The target is nucleoside 2-deoxyribosyltransferase from Gammaproteobacteria.

Target sequence: MFNLLVMANGWSGRRDELALGRVYVDAALGPQWKTGDLPNFDLMRRLPAVFSPENSRFEPDQVARVGEITSTRLQGSNVVVEYRYDPDIPPIPLDDLMALAPALGIQVPRKGFGPFEHSHWAIKDADLFKVLLTEWRRPIRQPTVFQLATPQRVRPDLLSAMMPFAGFGPVWDAIQRAATANGMDSGRADNRWDHPAIIQDVVALIDEAAIVICDCTGKNANVFYEMGIAHSYGKEVIIITQNAADIPFDIAHLRHIRYLANDQGIAQLEVDLTARIRTLRT

Starting binder sequence: GKKKRSPEEIREIWREFQREVEELWAKGRPSYSELFKAMKDFHRKLYGDDDDDSFSFFFFFWRIFFS

Predicted structure:
Amino acid sequence: MFNLLVMANGWSGRRDELALGRVYVDAALGPQWKTGDLPNFDLMRRLPAVFSPENSRFEPDQVARVGEITSTRLQGSNVVVEYRYDPDIPPIPLDDLMALAPALGIQVPRKGFGPFEHSHWAIKDADLFKVLLTEWRRPIRQPTVFQLATPQRVRPDLLSAMMPFAGFGPVWDAIQRAATANGMDSGRADNRWDHPAIIQDVVALIDEAAIVICDCTGKNANVFYEMGIAHSYGKEVIIITQNAADIPFDIAHLRHIRYLANDQGIAQLEVDLTARIRTLRT
Amino acid sequence: GKKKRSPEEIREIWREFQREVEELWAKGRPSYSELFKAMKDFHRKLYGDDDDDSFSFFFFFWRIFFS
């Protein structure tokens, strides 16, 4: 999910305002996105944002910027937005952004005024960074910190688990049985990450894997970092959790497996994982 | 040359990252983008501000997503 903000006169770079009546929250996104009759600005500003000018045929080389909303304040019938561009994300040519519109869930009509022809702020139910990563640009330079496996070095029968270290033995046993039921090997590493060698071992385990399981239970910071690496490598990631609220809110709609932390729940987890792994392998 | 972090320095950088993630959750359920920003800050602290490895790691996430 992300914020799309479009402004006729462009963006000043730090602080701008919109009419409150031009802030759109689709009811289908759920009740949490509204507070009474107003948009839930506190929740919305926690999403990434795209700041775009209105499309103008008289303005060459228009760009949009990716960033974050740092504060919101109501002022009469307007909302004042303070924001910051992400310095690691290059400006997006407006023509490129419009070409990405279908993948971003932005409906652009063939004729007449669309979302790029009027000032407004809307929430879009698409993974902004996934779309930018898979459909916009393809960088070719290899990283210097981590070695990447080539496609020939990927172990097609390896399933790697990123999970809390202590107290998860029965969960790990269920993962191993689900992998074995699908003819796969499984791996788990110490993810305490208090030494560079441990980090490199975890990265190698992710890079070599065909499938990565990430257990978000307990909001373990290291598991979220490992999940970020797995997504960065384009791995098939299966998210599991004992509590759905432990999954970040903007990816909670993605398919995940919730399980109870008891013998019956772990047995059901094994069944669900066995089926999910079989589906990903066919 | 690039300075290697001691085990004690690495452990402190991990604790700081864990605190940042805990603070994000204390404000309410975070977005994945907020966690990703914390991960970028953690990586910069782990490998240093002045080396290509810090920029390469942030660019690594960006470039791998686009590869």

All structures and binding outcomes here were predicted by computer, and none was measured.

The first trial changed Pro30 to Leu and Phe66 to Met, giving what was predicted to be a poorer binder than the starting design. In the binder's loop, Pro30 had shared a backbone hydrogen bond with the target's Phe249, whereas leucine leaned on target Phe224. In the third helix, methionine gave up Phe66's hydrophobic contacts with target Leu132, Leu133 and Trp136, and the binder shifted. Either loss could have mattered. The starting design remained the template, the best design so far and the basis for the next trial.

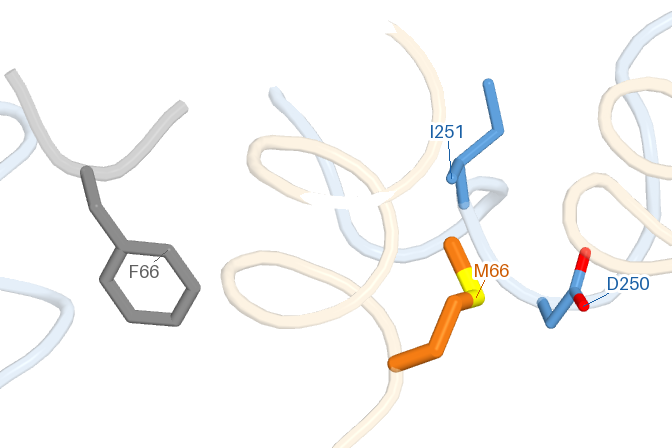
Phe66 to Met near target Asp250 and Ile251, with the old binder overlaid on the new pose (old side chain gray, new orange, target residues blue). The close-ups each come from a single predicted structure, whose polar contacts are dashed; a bond that most other predictions lack is treated as absent in the text.

The binder bearing Pro30 to Phe and Arg63 to Met was predicted to stick far worse than the template. Arg63, in the third helix, had only grazed target Ile140. The variant could not be placed reliably on the target, so no new contacts were available to explain the drop.

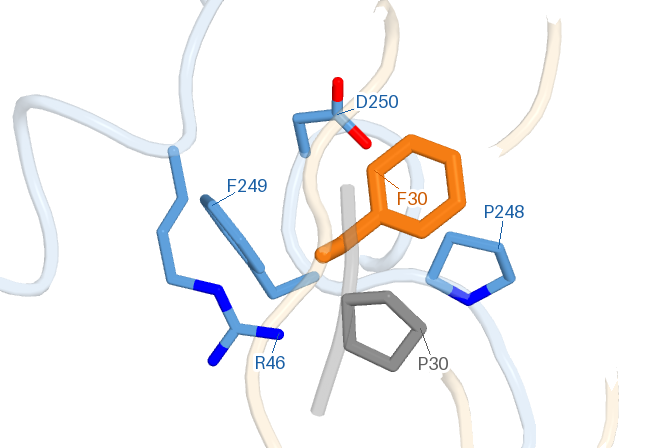
Pro30 to Phe, laid onto the earlier pose near target Pro248, Phe249 and Asp250.

Together, Tyr47 to Phe, Ser54 to Pro and Ile64 to Arg favored predicted binding, and this variant became the template. In the second helix, residue 47 moved from target Val145 to Pro143 and Phe146. In the third, where serine had lacked a stable partner, Pro54 made a backbone hydrogen bond to target Ser232 and rested on Tyr233, while residue 64 traded target Leu148 for Phe129. The binder settled differently, losing salt bridges to target Arg46 and Glu68 but bringing its Phe55 against target Tyr225, Gly228 and Ile229. The added packing may have outweighed those losses.

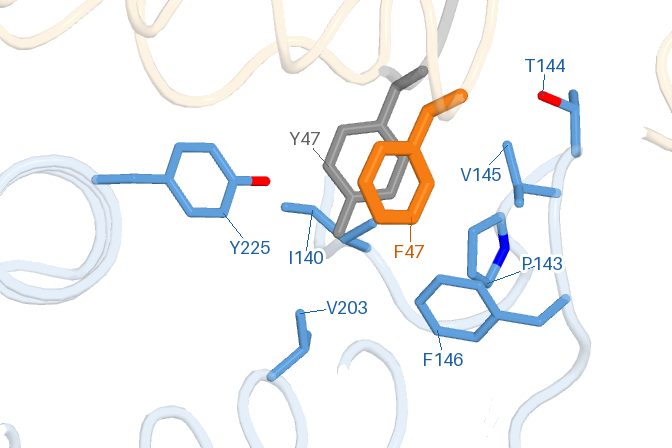
Tyr47 to Phe near target Pro143, Val145 and Phe146, with the old binder overlaid on the new pose.

Carrying Phe17 to Tyr and Phe65 to Tyr, the binder was predicted to be stronger than the template, and both substitutions were kept. In the first helix, Tyr17 preserved the ring's packing against target Ala221 and Tyr225, and its hydroxyl allowed a hydrogen bond to the Ala221 backbone. Residue 65 went from brushing target His231 to lying against Leu254. Either could account for the gain.

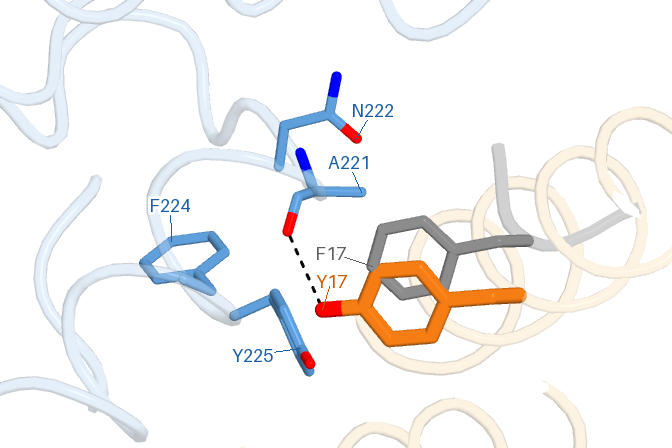
Phe17 to Tyr beside target Ala221, Asn222, Phe224 and Tyr225.

Pro7 to Asp, Trp14 to Phe and Pro54 to Gly made a poorer binder than the template in the predictions. In the first helix, Asp7 lost proline's contact with target Pro196, and Phe14 still met target Trp193 but lacked the ring NH for a hydrogen bond to Asn222. Gly54 let go of target Ile229 and Tyr233, and the binder's neighboring Phe55 lost its packing as the pose changed. Flexible glycine may have loosened this end of the third helix.

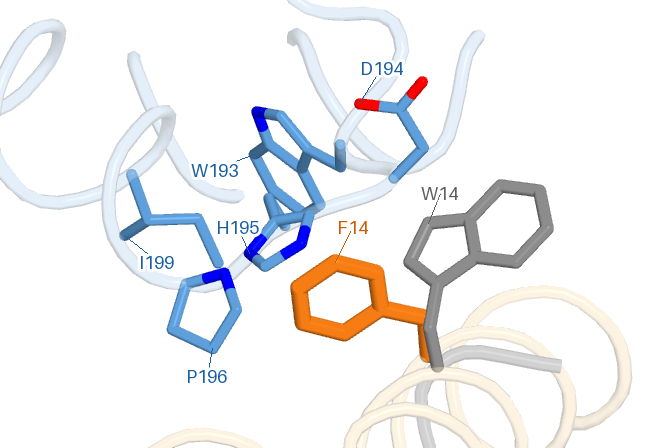
Trp14 to Phe near target Trp193 and Ile199, with the old binder overlaid on the new pose.

With Ile10 to Val and Ser33 to Leu, the binder was expected to stick better than the template, which it replaced. In the first helix, isoleucine had touched target Phe146 and Pro196, while the smaller valine nestled against Asp194, His195 and Pro196. The binder's Phe47 also reached target Gln200. Leu33, like serine, only skimmed target Asp250, though its preference for helices might have steadied the second helix.

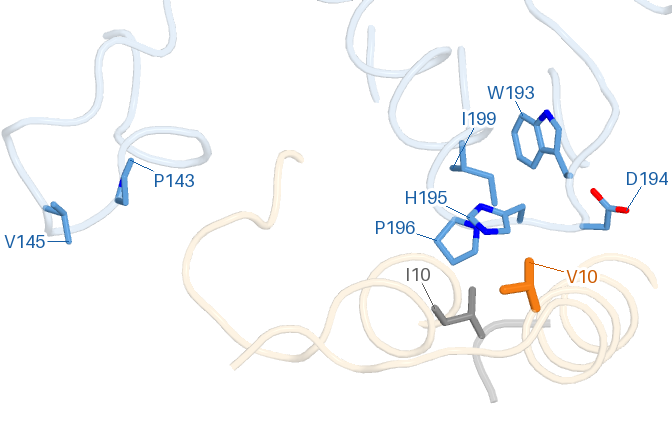
Ile10 to Val beside target Asp194, His195 and Pro196.

The pairing of Tyr17 to Leu and Arg63 to Thr disfavored computed binding. Leucine still touched target Ala221, but lost tyrosine's hydrogen bonds to the target backbone and its packing against Tyr225. By now, Arg63 had formed salt bridges with target Asp86 and Asp88 and lay against Phe129. Short, neutral threonine kept none of this, and the binder moved.

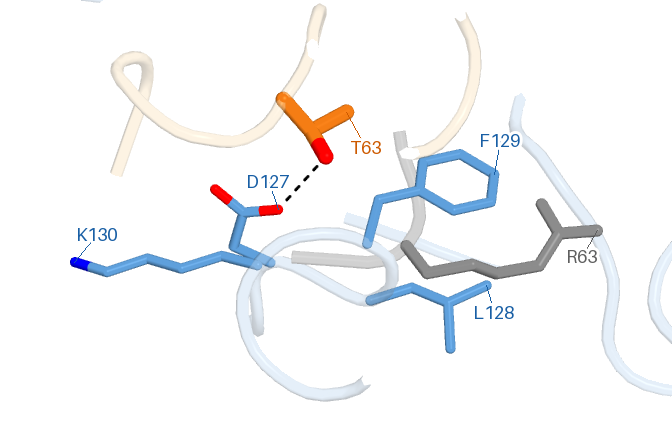
Arg63 to Thr near target Asp127, Phe129 and Lys130, with the old binder overlaid on the new pose.

Carrying Arg29 to Leu and His43 to Tyr, the binder was predicted to be much weaker than the template. From the loop, Arg29 had hydrogen bonded to the backbone of target Ala244 and Ile247, which a leucine side chain cannot do, and Leu29 merely grazed Ala245. In the second helix, Tyr43 stayed against target Tyr225 but lost histidine's hydrogen bond to it. Losing these polar contacts probably drove the decline.

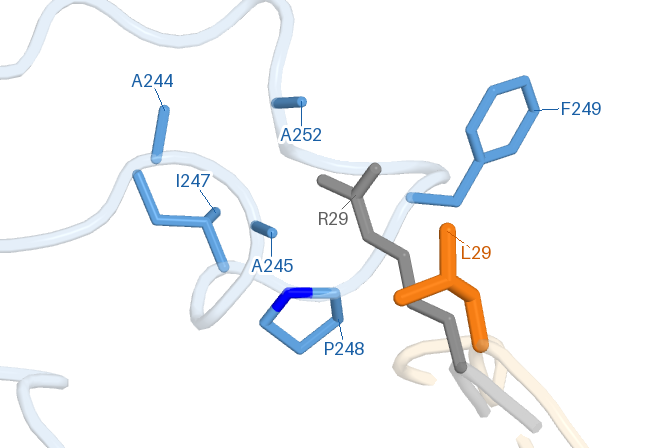
Arg29 to Leu beside target Ala244, Ala245, Ile247 and Phe249.

Trp14 to Leu and Phe59 to Met yielded a binder modelled as poorer than the template. Leu14 retained contact with target Trp193, though without an aromatic face to offer, and Met59 in the third helix lost phenylalanine's contact with target Asp88. The binder also shifted and its Arg63 salt bridges broke, so part of the cost may have been indirect.

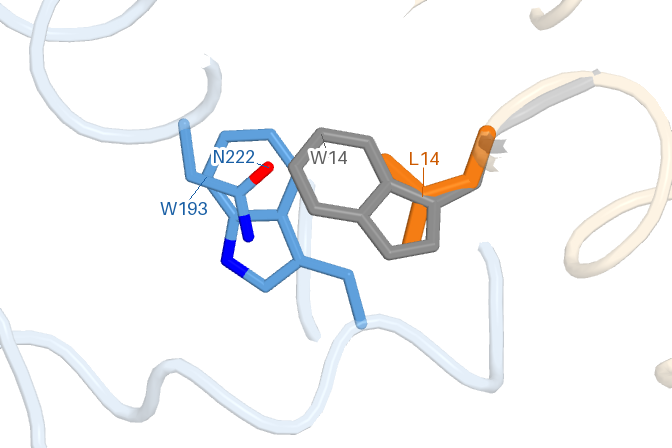
Trp14 to Leu near target Trp193 and Asn222, with the old binder overlaid on the new pose.

The binder bearing Ser31 to Glu and Tyr32 to Trp was expected to stick far worse than the template. Ser31 in the loop had rested on target Phe249, whereas glutamate put a negative charge beside target Asp250, probably repelling it. At the start of the second helix, Trp32 kept much of tyrosine's packing but lost its hydrogen bonds to target His231 and the backbone of Met227 and Gly228. A larger ring apparently did not make up for the hydroxyl.

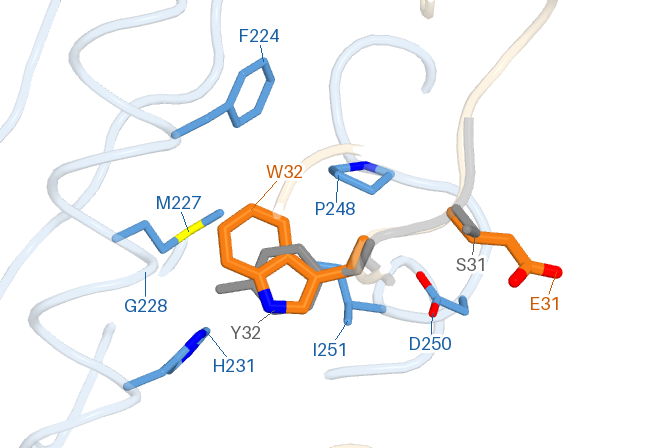
Tyr32 to Trp and Ser31 to Glu among target Met227, Gly228, His231 and Asp250.

In the next trial, Phe57 to Thr and Arg63 to Trp, both in the third helix, disfavored predicted binding. Small, polar threonine left the hydrophobic patch that Phe57 had covered at target Trp136 and Ile140. Tryptophan could not replace arginine's salt bridges with target Asp86 and Asp88, and scarcely reached Phe129 in the altered pose. Each substitution seemed to remove chemistry that suited its surroundings.

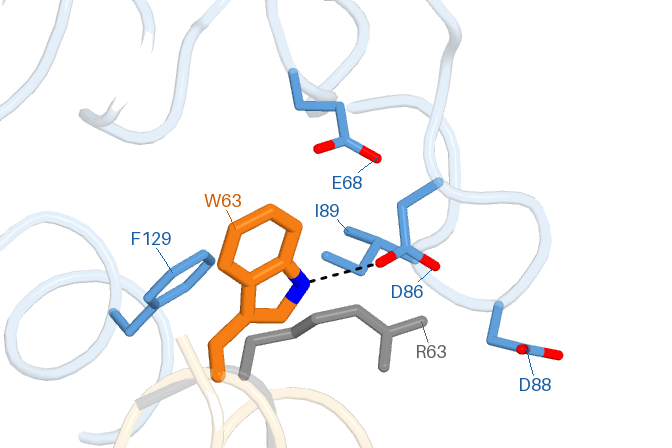
Arg63 to Trp near target Asp86, Asp88 and Phe129.

With Asp51 to Gly, Pro54 to Met and Phe57 to Ile, the binder was computed to be weaker than the template. Loop residue 51 had no lasting target contact in either form. Met54 held on to target Tyr233 but not Ile229, and residue 57 left target Trp136 and Ile140 for Ile89 as the binder moved. Being hydrophobic may not have been enough without the shapes of proline and phenylalanine.

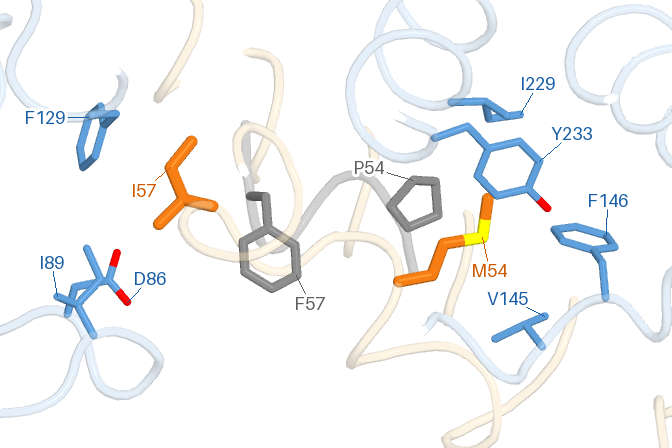
Pro54 to Met and Phe57 to Ile with target Ile89, Ile229 and Tyr233.

Tyr32 to Ile, Phe47 to Ile and Arg64 to Lys produced a far poorer binder than the template in the predictions. Ile32 kept the backbone hydrogen bond to target Asp250 but lost tyrosine's bonds to Met227, Gly228 and His231. Ile47 came away from target Ile199 and Gln200. Lys64, despite its positive charge, did not maintain arginine's salt bridge with target Asp127. The pose changed too, and no single substitution could be blamed.

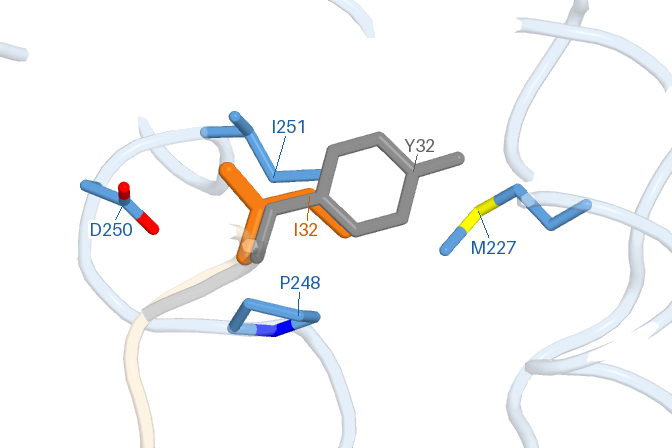
Tyr32 to Ile near target Pro248, Asp250 and Ile251, with the old binder overlaid on the new pose.

The binder bearing Tyr32 to Met and Asp51 to Glu was predicted to stick worse than the template. Methionine fitted against target Met227, Pro248 and Ile251, but tyrosine's side-chain hydrogen bonds were again missing. Residue 51 went from no stable contact to only brushing target Arg137, making the loss of tyrosine the likelier cause.

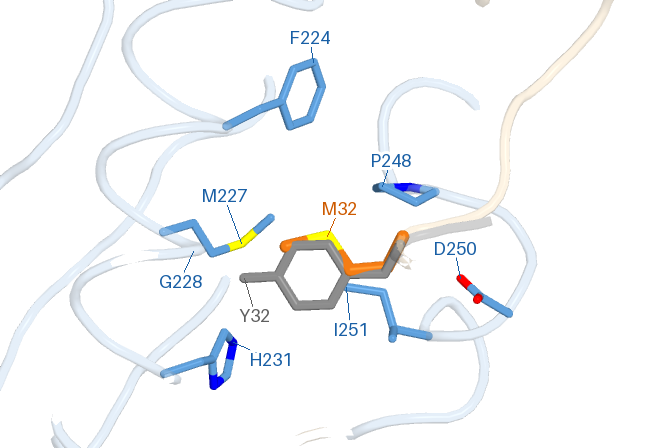
Tyr32 to Met among target Met227, His231, Pro248 and Ile251.

Combining Pro30 to Asp with Phe59 to Gly disfavored modelled binding. Asp30 preserved the backbone hydrogen bond with target Phe249, yet the binder's adjacent Arg29 lost its hold on target Ala244, Ala245 and Ile247. Proline's rigidity may have helped aim that arginine. Gly59 also gave up the contact with target Asp88 and could have destabilized the third helix.

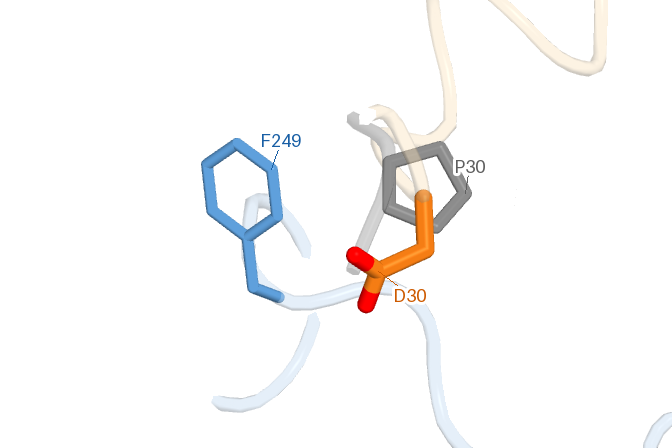
Pro30 to Asp beside target Phe249.

Carrying Arg29 to Leu and Ser56 to Gly, the binder was expected to be much weaker than the template. Leu29 lay against target Phe249 without arginine's hydrogen bonds to Ala244 and Ile247, and the binder shifted. In the third helix, glycine removed only a faint contact with target Ile140. Leu29 had now accompanied a large drop alongside different partners, which pointed to the arginine's importance, although it was never replaced alone.

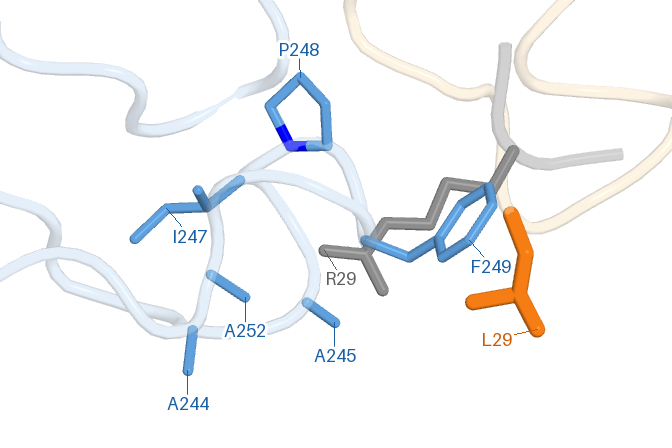
Arg29 to Leu near target Ala244, Ile247, Pro248 and Phe249.

The best design overall came from the sixth trial. It carried Ile10 to Val, Phe17 to Tyr, Ser33 to Leu, Tyr47 to Phe, Ser54 to Pro, Ile64 to Arg and Phe65 to Tyr, and was predicted to bind far better than the starting design, with a confidently modelled interface.

Final binder sequence: GKKKRSPEEVREIWREYQREVEELWAKGRPSYLELFKAMKDFHRKLFGDDDDDPFSFFFFFWRRYFS

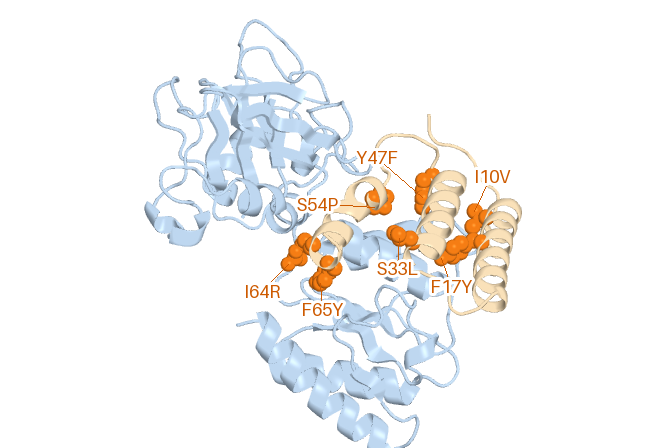
The final complex, with the target pale blue, the binder pale orange and side chains that differ from the start as orange spheres.

Because substitutions always came in groups, the preferences at single positions are inferences. Most clearly, the predictions favored a binder with Arg29 donating hydrogen bonds to the backbone of target Ala244 and Ile247, a rigid Pro30 beside it, and Tyr32 supplying both a ring and a hydroxyl near target Met227, Gly228 and His231. Along the first helix, they favored a compact Val10 by target Pro196, a broad aromatic Trp14 on target Trp193, and a hydrogen-bonding Tyr17 at target Ala221. Further along the binder, they favored nonpolar rings: Phe47 by target Ile199, Pro54 and Phe55 by target Ile229, and Phe57 by target Trp136. Arginines at binder positions 63 and 64 complemented the target's acidic Asp86, Asp88 and Asp127.

The predictions argued against replacing hydrogen-bonding or salt-bridging side chains with hydrophobic ones, placing a negative charge next to target Asp250, and putting glycine in the third helix.